Substitutions in an antibody Fv against the carbon storage regulator

The target is the carbon storage regulator from Gammaproteobacteria: MGFLILSRREGEGITLSLKADYPAEELIRQLREGGIRILVTDIIGNQARVGIEAPRGVLIVRDELKTAPKG

The starting design is an antibody Fv: VH: EVQLVQSGAEVKKPGASVKVSCKASGYLFRYYAIHWVRQAPGQGLEWIGGIDLIYGETKYRQKFQGRVTMTADTSTSTVYMELSSLRSEDTAVYYCARAFKNQPEDEYGIILDVWGQGTLVTVSS VL: DVQVTQSPSSLSASVGDRVTITCRSSQSLQNSYGINSLSWYLHKPGKAPQLLIYEASNRASGVPDRFSGSGSGTDFTLTISSLQPEDFATYYCMQSYDGPLTFGQGTKVEIK

Computed backbone of the complex, before any changes:
Amino acid sequence: MGFLILSRREGEGITLSLKADYPAEELIRQLREGGIRILVTDIIGNQARVGIEAPRGVLIVRDELKTAPKG
Amino acid sequence: EVQLVQSGAEVKKPGASVKVSCKASGYLFRYYAIHWVRQAPGQGLEWIGGIDLIYGETKYRQKFQGRVTMTADTSTSTVYMELSSLRSEDTAVYYCARAFKNQPEDEYGIILDVWGQGTLVTVSS
Amino acid sequence: DVQVTQSPSSLSASVGDRVTITCRSSQSLQNSYGINSLSWYLHKPGKAPQLLIYEASNRASGVPDRFSGSGSGTDFTLTISSLQPEDFATYYCMQSYDGPLTFGQGTKVEIK
Repeated sequence: MGFLILSRREGEGITLSLKADYPAEELIRQLREGGIRILVTDIIGNQARVGIEAPRGVLIVRDELKTAPKG
Repeated sequence: EVQLVQSGAEVKKPGASVKVSCKASGYLFRYYAIHWVRQAPGQGLEWIGGIDLIYGETKYRQKFQGRVTMTADTSTSTVYMELSSLRSEDTAVYYCARAFKNQPEDEYGIILDVWGQGTLVTVSS
Repeated sequence: DVQVTQSPSSLSASVGDRVTITCRSSQSLQNSYGINSLSWYLHKPGKAPQLLIYEASNRASGVPDRFSGSGSGTDFTLTISSLQPEDFATYYCMQSYDGPLTFGQGTKVEIK
């Protein structure tokens, strides 16, 4: 439940990529209609809160988790 | 500065209802969910439920289902929690808290990063 | 429901002491990315609760370095490396891996 909001410190990143086996044509169509929206929703000390709205075929991963999931 | 300011203490009789307000300031109100947590005297913290303002969704702990309603007014940046059919065991301090979800694949993954000052609700005959 | 149990229920310590509080979950709180949905809160009488640690080990903004969190799966620890007078409080862990959200029973830390 809730809007996706990622906490990031200076130098920390987020990678957006295509989910496995998601239809590329459907993703392209959704991107043309709505795009991907990135919004800084708050800045609290040394942390930024970064909101992301994207089509469900877009995988959103904090960079320190790029080798996840395990197993 | 992010703040959640709650309405003042209330004294109610069993069977009544109470509506507690939680006014938000210092951030983009509609992008964060608000959750409610209470603490009865001598007890720990108990989650009541939450409201998402982007998608308009509410989730309530099952024991409160049917007695609690959470609503929001974006024009005043205020969330309300109404608890009906009050009993003496509903005597508690009620907190609102701002929530964010830091991982898209989890259904929950809720983090309560800013809390209101609390509202004492006393239910006595 | 997922239950989390804290240990100890209370403790007394002196300024400068290292304090360790544990939180054990009835099931794993770790998702497929290795994220543990466990947070730690500080609560002083008459004050709002305060987030200290989220995702088991991430310090919230403005929280002093003496607070650290560790653990994964079912076993988690909050450590205060050098207890200060302002650290007198009750500490709660909370799991948010699955609904309903649940808190530990709390650990009251008293300064000698």

Numbering runs sequentially along each chain. Binder residues carry the prefix VH or VL, and all others belong to the target. The site is mostly strand. VH Y31, VH Y32 and VH F100 cover a surface formed by F3, I5, L39, T41 and R49, while CDR-H3 hydrogen bonds to the backbone of I5 and S7. CDR-L1 rests against the helical L65, and salt bridges reach K19, D42, R49 and R62.

All structures and binding changes here are computed predictions, not laboratory observations. Each round is compared with the reference, the best design so far, beginning with the starting Fv.

VH Y27H + VH E57D + VL S32A: good idea or bad idea for binding? Neither, really. Predicted binding holds steady, and the reference stays. VH Y27 and VH E57 only graze D42 and M1, and their replacements make no lasting contact. VL A32 trades the serine's packing against P69 for a brush with K70. These peripheral contacts seem to matter little.

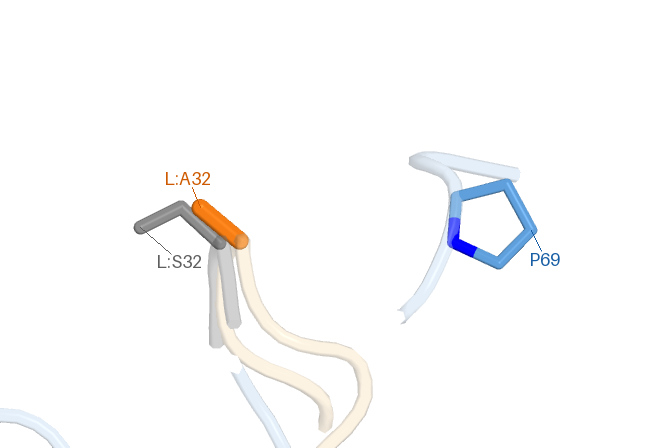
VL S32A beside target P69, with the old side chain gray, the new one orange and the target blue. The close-ups each come from a single predicted structure, whose polar contacts are dashed; the text counts only contacts that most of the models share.

Does VH K101W + VL E55W + VL R59Q make this binder stickier to the target? No, it is predicted to be far less sticky. In the reference, VH K101 pairs its backbone with I5, VL E55 forms a salt bridge with R62, and the VL R59 backbone bonds to R9 and Q47. The variant cannot be placed reliably, so its contacts are unknown. Losing the acid and adding two bulky rings are plausible causes.

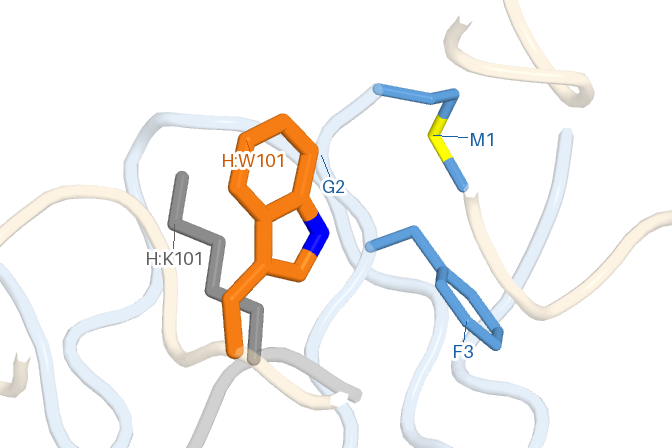
VH K101W with target M1, G2 and F3.

Is binding worse or better with VH L28I + VL Y33W + VL R59E? Better, by prediction, and this becomes the reference. VL Y33 lies against L65 and P69, whereas the larger tryptophan spans L59, V61, L65 and K70. Wider hydrophobic coverage may explain the gain, though it is not tested alone. VH I28 lets go of T41, and VL E59 keeps the bonds to R9 and Q47 despite the reversed charge, since they use its backbone.

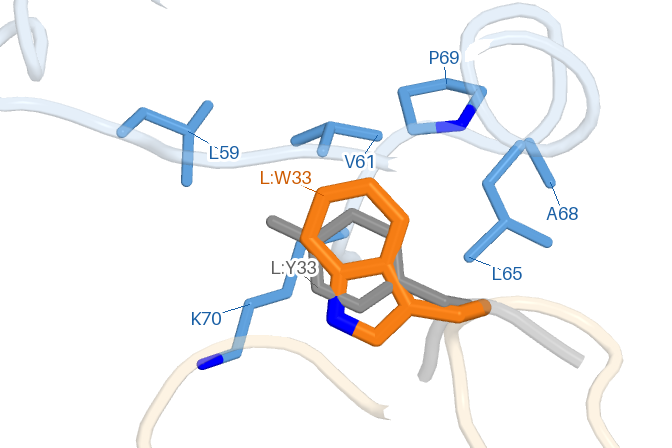
VL Y33W among target L59, V61, L65, P69 and K70.

Is VH Y32W + VL I35R a good idea or a bad one? A bad one; computed binding drops sharply, and no trustworthy bound structure emerges. VH Y32 fits against I5, T41 and R49 and hydrogen bonds to T41, while VL I35 touches L65. Tryptophan lacks the hydroxyl and may be too large, and arginine would bring a charge to a hydrophobic contact.

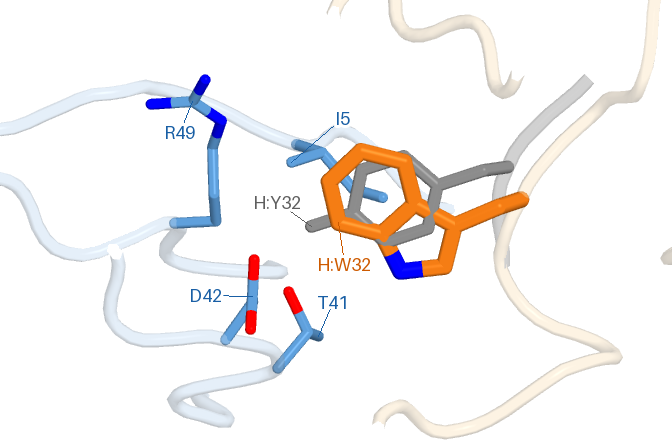
VH Y32W with target I5, T41, D42 and R49.

Does VH R98Y + VH P104I make the binder stickier? No, less sticky in the model. Tyrosine cannot replace the salt bridge from VH R98 to D42. VH I104 packs against G2 and L4, where proline only skims the surface, but other contacts go, including the backbone bond from VH N102 to R62. The new packing apparently cannot repay these losses.

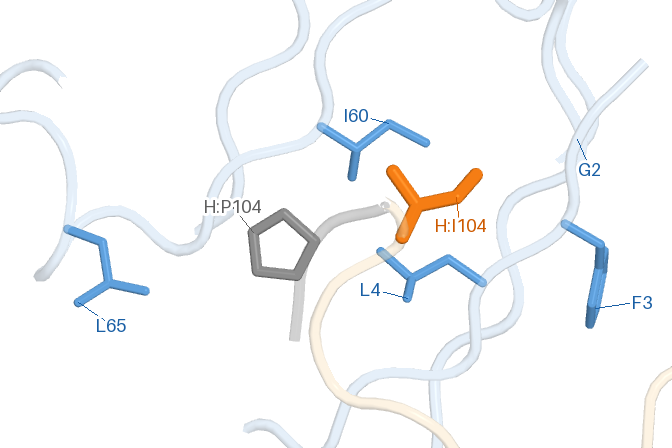
VH P104I near target G2, L4, I60 and L65.

Is binding worse or better with VH Q103V + VH Y108D? It is predicted to be better, and both substitutions carry forward. VH V103 brushes L4, L6 and R62 just as the glutamine does, and neither residue at VH 108 holds on to the target. The contacts do not explain this gain.

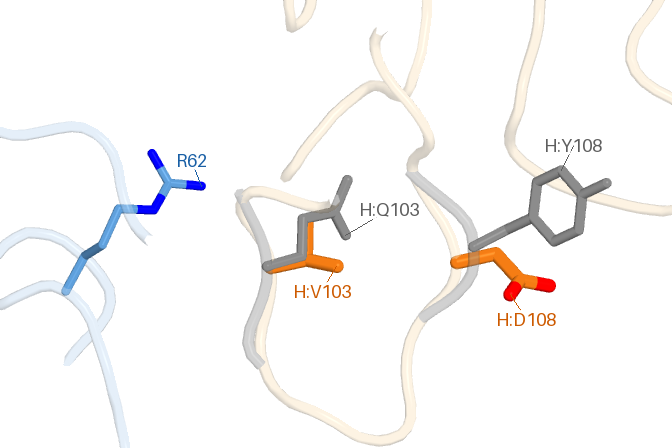
VH Q103V + VH Y108D with target R62.

VH Y32T + VL I35D: good idea or bad idea? Bad idea; modelled affinity falls steeply. The short threonine gives up the tyrosine's packing and hydrogen bond at T41 and scarcely reaches I5, which VH F100 also releases. VL D35 stays against L65 and adds a salt bridge to R62, so the missing aromatic ring is the likelier cause.

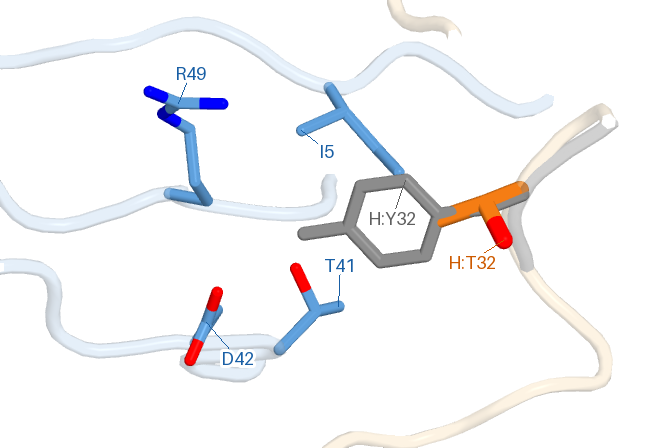
VH Y32T with target I5, T41, D42 and R49.

Does VH G26T + VL I35V make the binder stickier? Yes, it is predicted to be stickier and becomes the reference. The smaller VL V35 still meets L65, and VH 26 has no steady contact either way. Elsewhere, VH I28 now packs against T41, VH F100 against S7 and VL W33 against K70, suggesting that the loops settle differently.

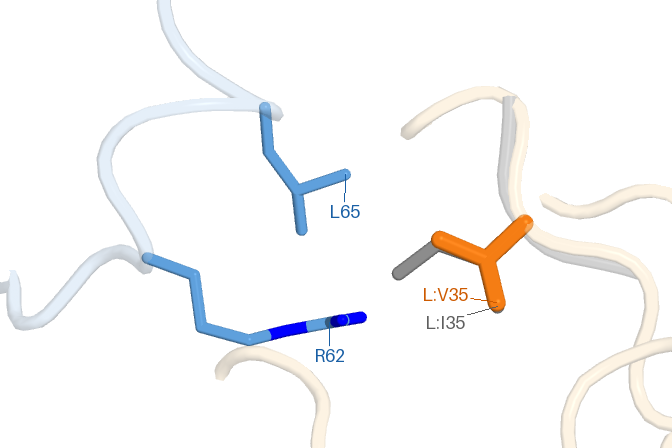
VL I35V beside target R62 and L65.

Is binding worse or better with VH R98Y + VH N102Y + VL N31Y? Far worse in the prediction, which finds no dependable binding arrangement. The substitutions remove the charge that pairs with D42 and put a large ring where VH N102 hydrogen bonds to the S7 backbone and to R62. Either could be costly. VL N31 has no stable contact to lose.

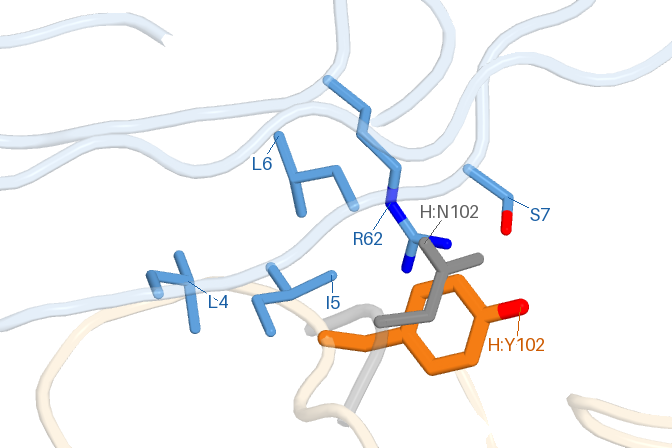
VH N102Y with target I5, L6, S7 and R62.

Is VH R98H + VH N102S + VL W33Y a good idea or a bad one? A bad one, with a large predicted loss. VH H98 abandons the D42 salt bridge, VH S102 keeps its backbone bond to R62 but misses S7, and VL Y33 only grazes L65, P69 and K70. VH Y32 also comes away from T41. With several regions loosened together, no single substitution can be blamed.

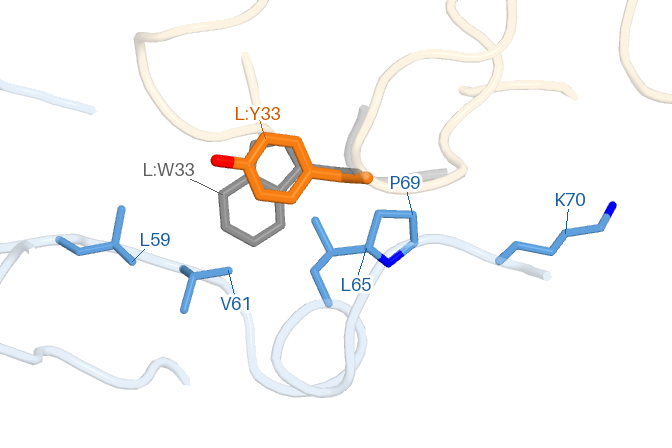
VL W33Y among target L59, V61, L65, P69 and K70.

Does VH I28S + VH N102T make the binder stickier? No, it is computed to be much less sticky. VH S28 still touches T41, and VH T102 even adds a hydrogen bond to R62. However, both VH 102 and VL Y54 lose their bonds to S7. Threonine, shorter and branched, seems a poor stand-in for the asparagine amide.

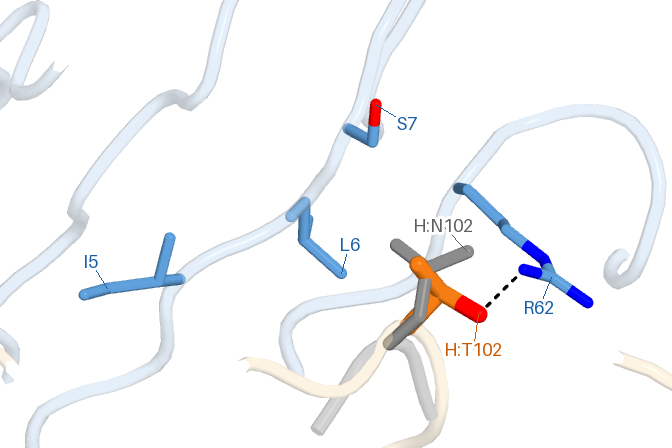
VH N102T with target I5, L6, S7 and R62.

Is binding worse or better with VH A33G + VH G109S + VL L29I? Better in the model, and the reference takes all three. None of these positions has a steady target contact before or after. Yet VH K101 gains packing against L4, and VH N102 pairs its backbone with I5. The substitutions may indirectly help CDR-H3 lie along the target strand.

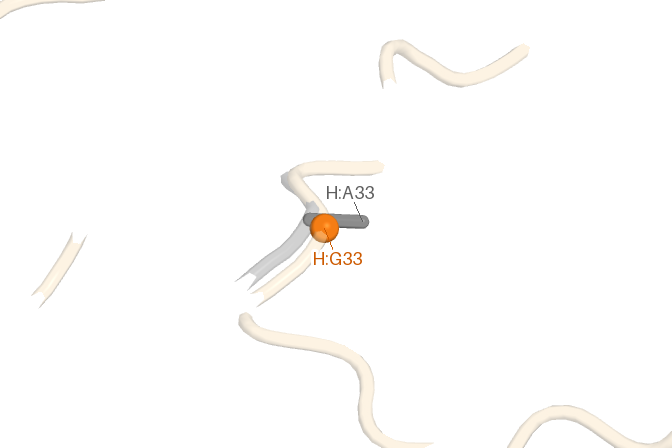
VH A33G, with no target residue near enough to be drawn.

VH Y32I + VL Y54F + VL S61D: good idea or bad idea? Bad idea; expected binding drops a long way. VH I32 loses the tyrosine's hold on I5 and T41, and VL F54 lacks the hydroxyl that bonds to S7 and Q47. VL D61 stays engaged, bonding to the backbone of G45 and N46 instead of I44 and G45. The lost tyrosines are therefore the stronger suspects.

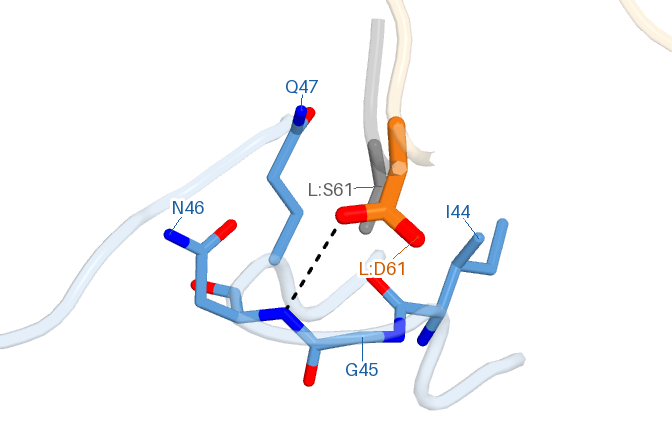
VL S61D beside target I44, G45, N46 and Q47.

Does VH F100Y + VH N102D make the binder stickier? No, far less sticky by prediction. VH Y100 keeps I5 and R49 but leaves S7. VH D102 gains a salt bridge to R62 while losing the bonds to the I5 and S7 backbone, and VL Y54 releases S7 too. The added charge pair apparently does not compensate for a poorer fit along the strand.

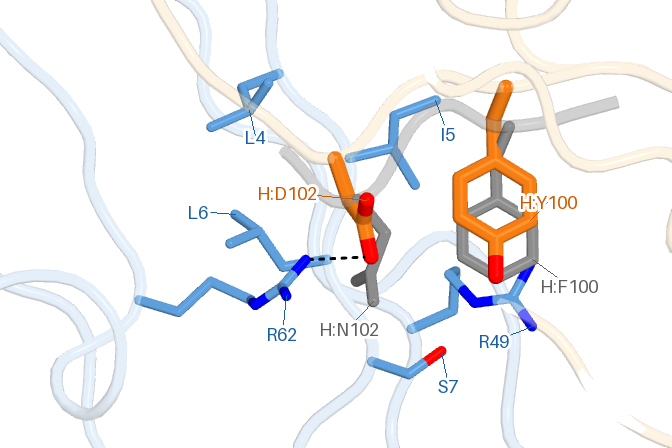
VH F100Y + VH N102D with target I5, L6, S7, R49 and R62.

Is binding worse or better with VH N102I + VH V103Y + VL E59L? Much worse, as modelled. VH I102 rests against L6 and R62 but makes none of the asparagine's hydrogen bonds, although VH K101 takes over the pairing with I5. VH Y103 gains packing against L4, and VL L59 retains its backbone bonds. The polar contacts lost at VH 102 offer the simplest explanation.

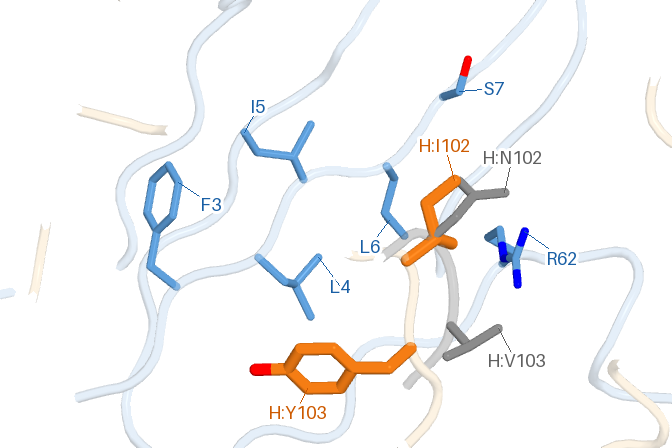
VH N102I + VH V103Y with target L4, I5, L6, S7 and R62.

Is VH Y55L + VH E105D a good idea or a bad one? Neither; predicted affinity is about the same, and the reference stands. VH L55 drops the tyrosine's bond to the F3 backbone, and the shorter VH D105 keeps the salt bridge to K19 but not R56. These contacts may be dispensable, or offset by new packing of VH Y32 against R49.

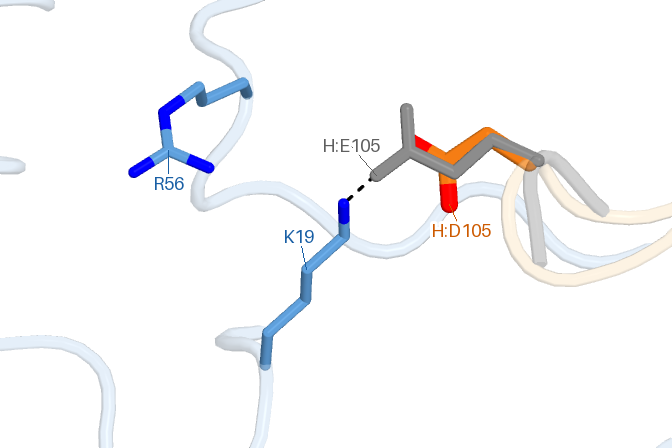
VH E105D with target K19 and R56.

Does VH Y31V + VH P104I make the binder stickier? No, it is expected to be far less sticky. VH V31 touches F3, I5 and T41 but loses L39 and the hydrogen bond to R37. VH 104 shifts from V61 to L65, while VH K101 leaves L4 and VH N102 unpairs from I5. Both the tyrosine's reach and the proline's rigidity may matter.

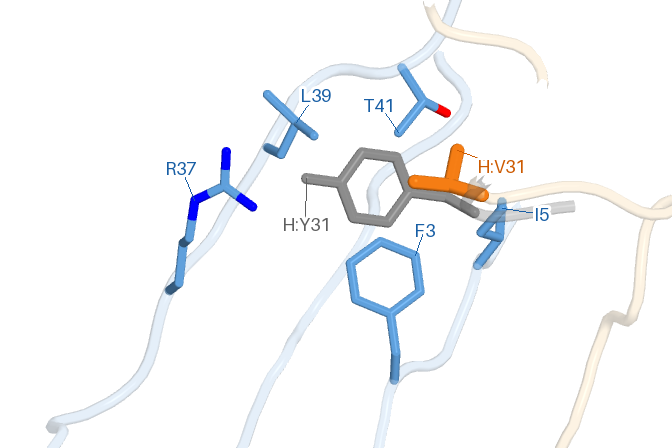
VH Y31V among target F3, I5, R37, L39 and T41.

Is binding worse or better with VH Y55E + VH N102D + VL V35S? Far worse, the model predicts. VH E55 loses the bond to F3, and the polar VL S35 hardly reaches L65. VH D102 forms a salt bridge with R62 and this time keeps the S7 bond, but again loses the I5 pairing. The S7 bond alone thus cannot account for every setback involving VH 102.

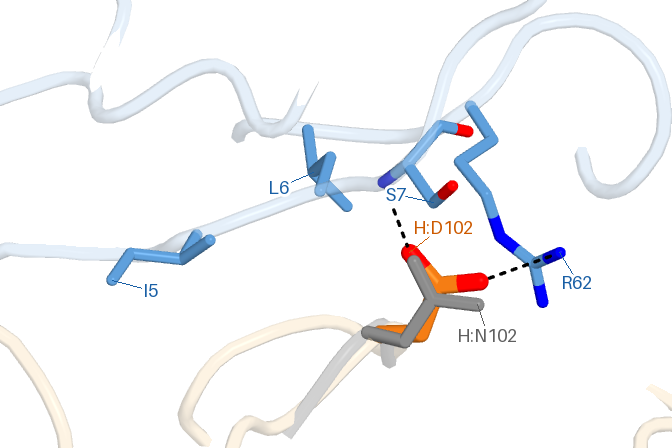
VH N102D with target I5, L6, S7 and R62.

The best design overall is the reference from round twelve, predicted to bind far better than the start and with a confidently modelled interface. It carries G26T + L28I + A33G + Q103V + Y108D + G109S in VH and L29I + Y33W + I35V + R59E in VL.

Its sequence is: VH: EVQLVQSGAEVKKPGASVKVSCKASTYIFRYYGIHWVRQAPGQGLEWIGGIDLIYGETKYRQKFQGRVTMTADTSTSTVYMELSSLRSEDTAVYYCARAFKNVPEDEDSIILDVWGQGTLVTVSS VL: DVQVTQSPSSLSASVGDRVTITCRSSQSIQNSWGVNSLSWYLHKPGKAPQLLIYEASNEASGVPDRFSGSGSGTDFTLTISSLQPEDFATYYCMQSYDGPLTFGQGTKVEIK

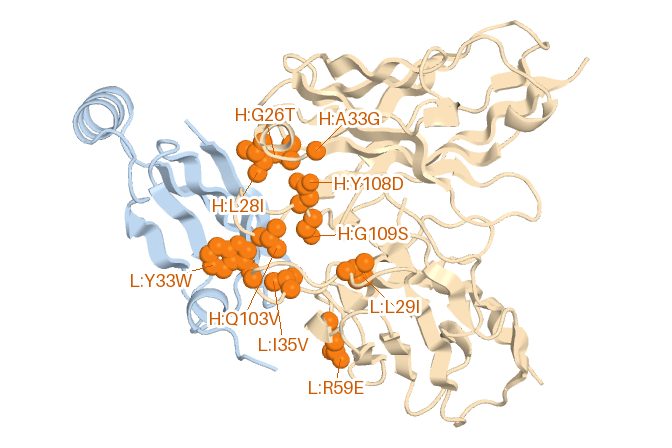
The whole final complex, with the target pale blue, the binder pale orange and the side chains that differ from the start as orange spheres.

What does this target want from a binder? Every round combines substitutions, so preferences at single positions are inferences. The predictions favor aromatic cover of the strand surface, with tyrosines at VH 31 and VH 32 that both pack and hydrogen bond, and phenylalanine at VH 100. They favor a neutral asparagine at VH 102 linking I5, S7 and R62, with proline at VH 104. Around this core, they favor arginine at VH 98 facing D42, an acid at VL 55 facing R62, and the VL Y54 hydroxyl for S7 and Q47. The hydrophobic patch at V61 and L65 appears to suit tryptophan at VL 33 and a compact nonpolar residue at VL 35.

The predictions disfavor replacing VH Y32 or VH N102, removing the charge at VH 98, putting isoleucine at VH 104 or making VL 35 polar, even when a new salt bridge results. The favored designs keep the central side chains and vary the rim and the loop positions that support them.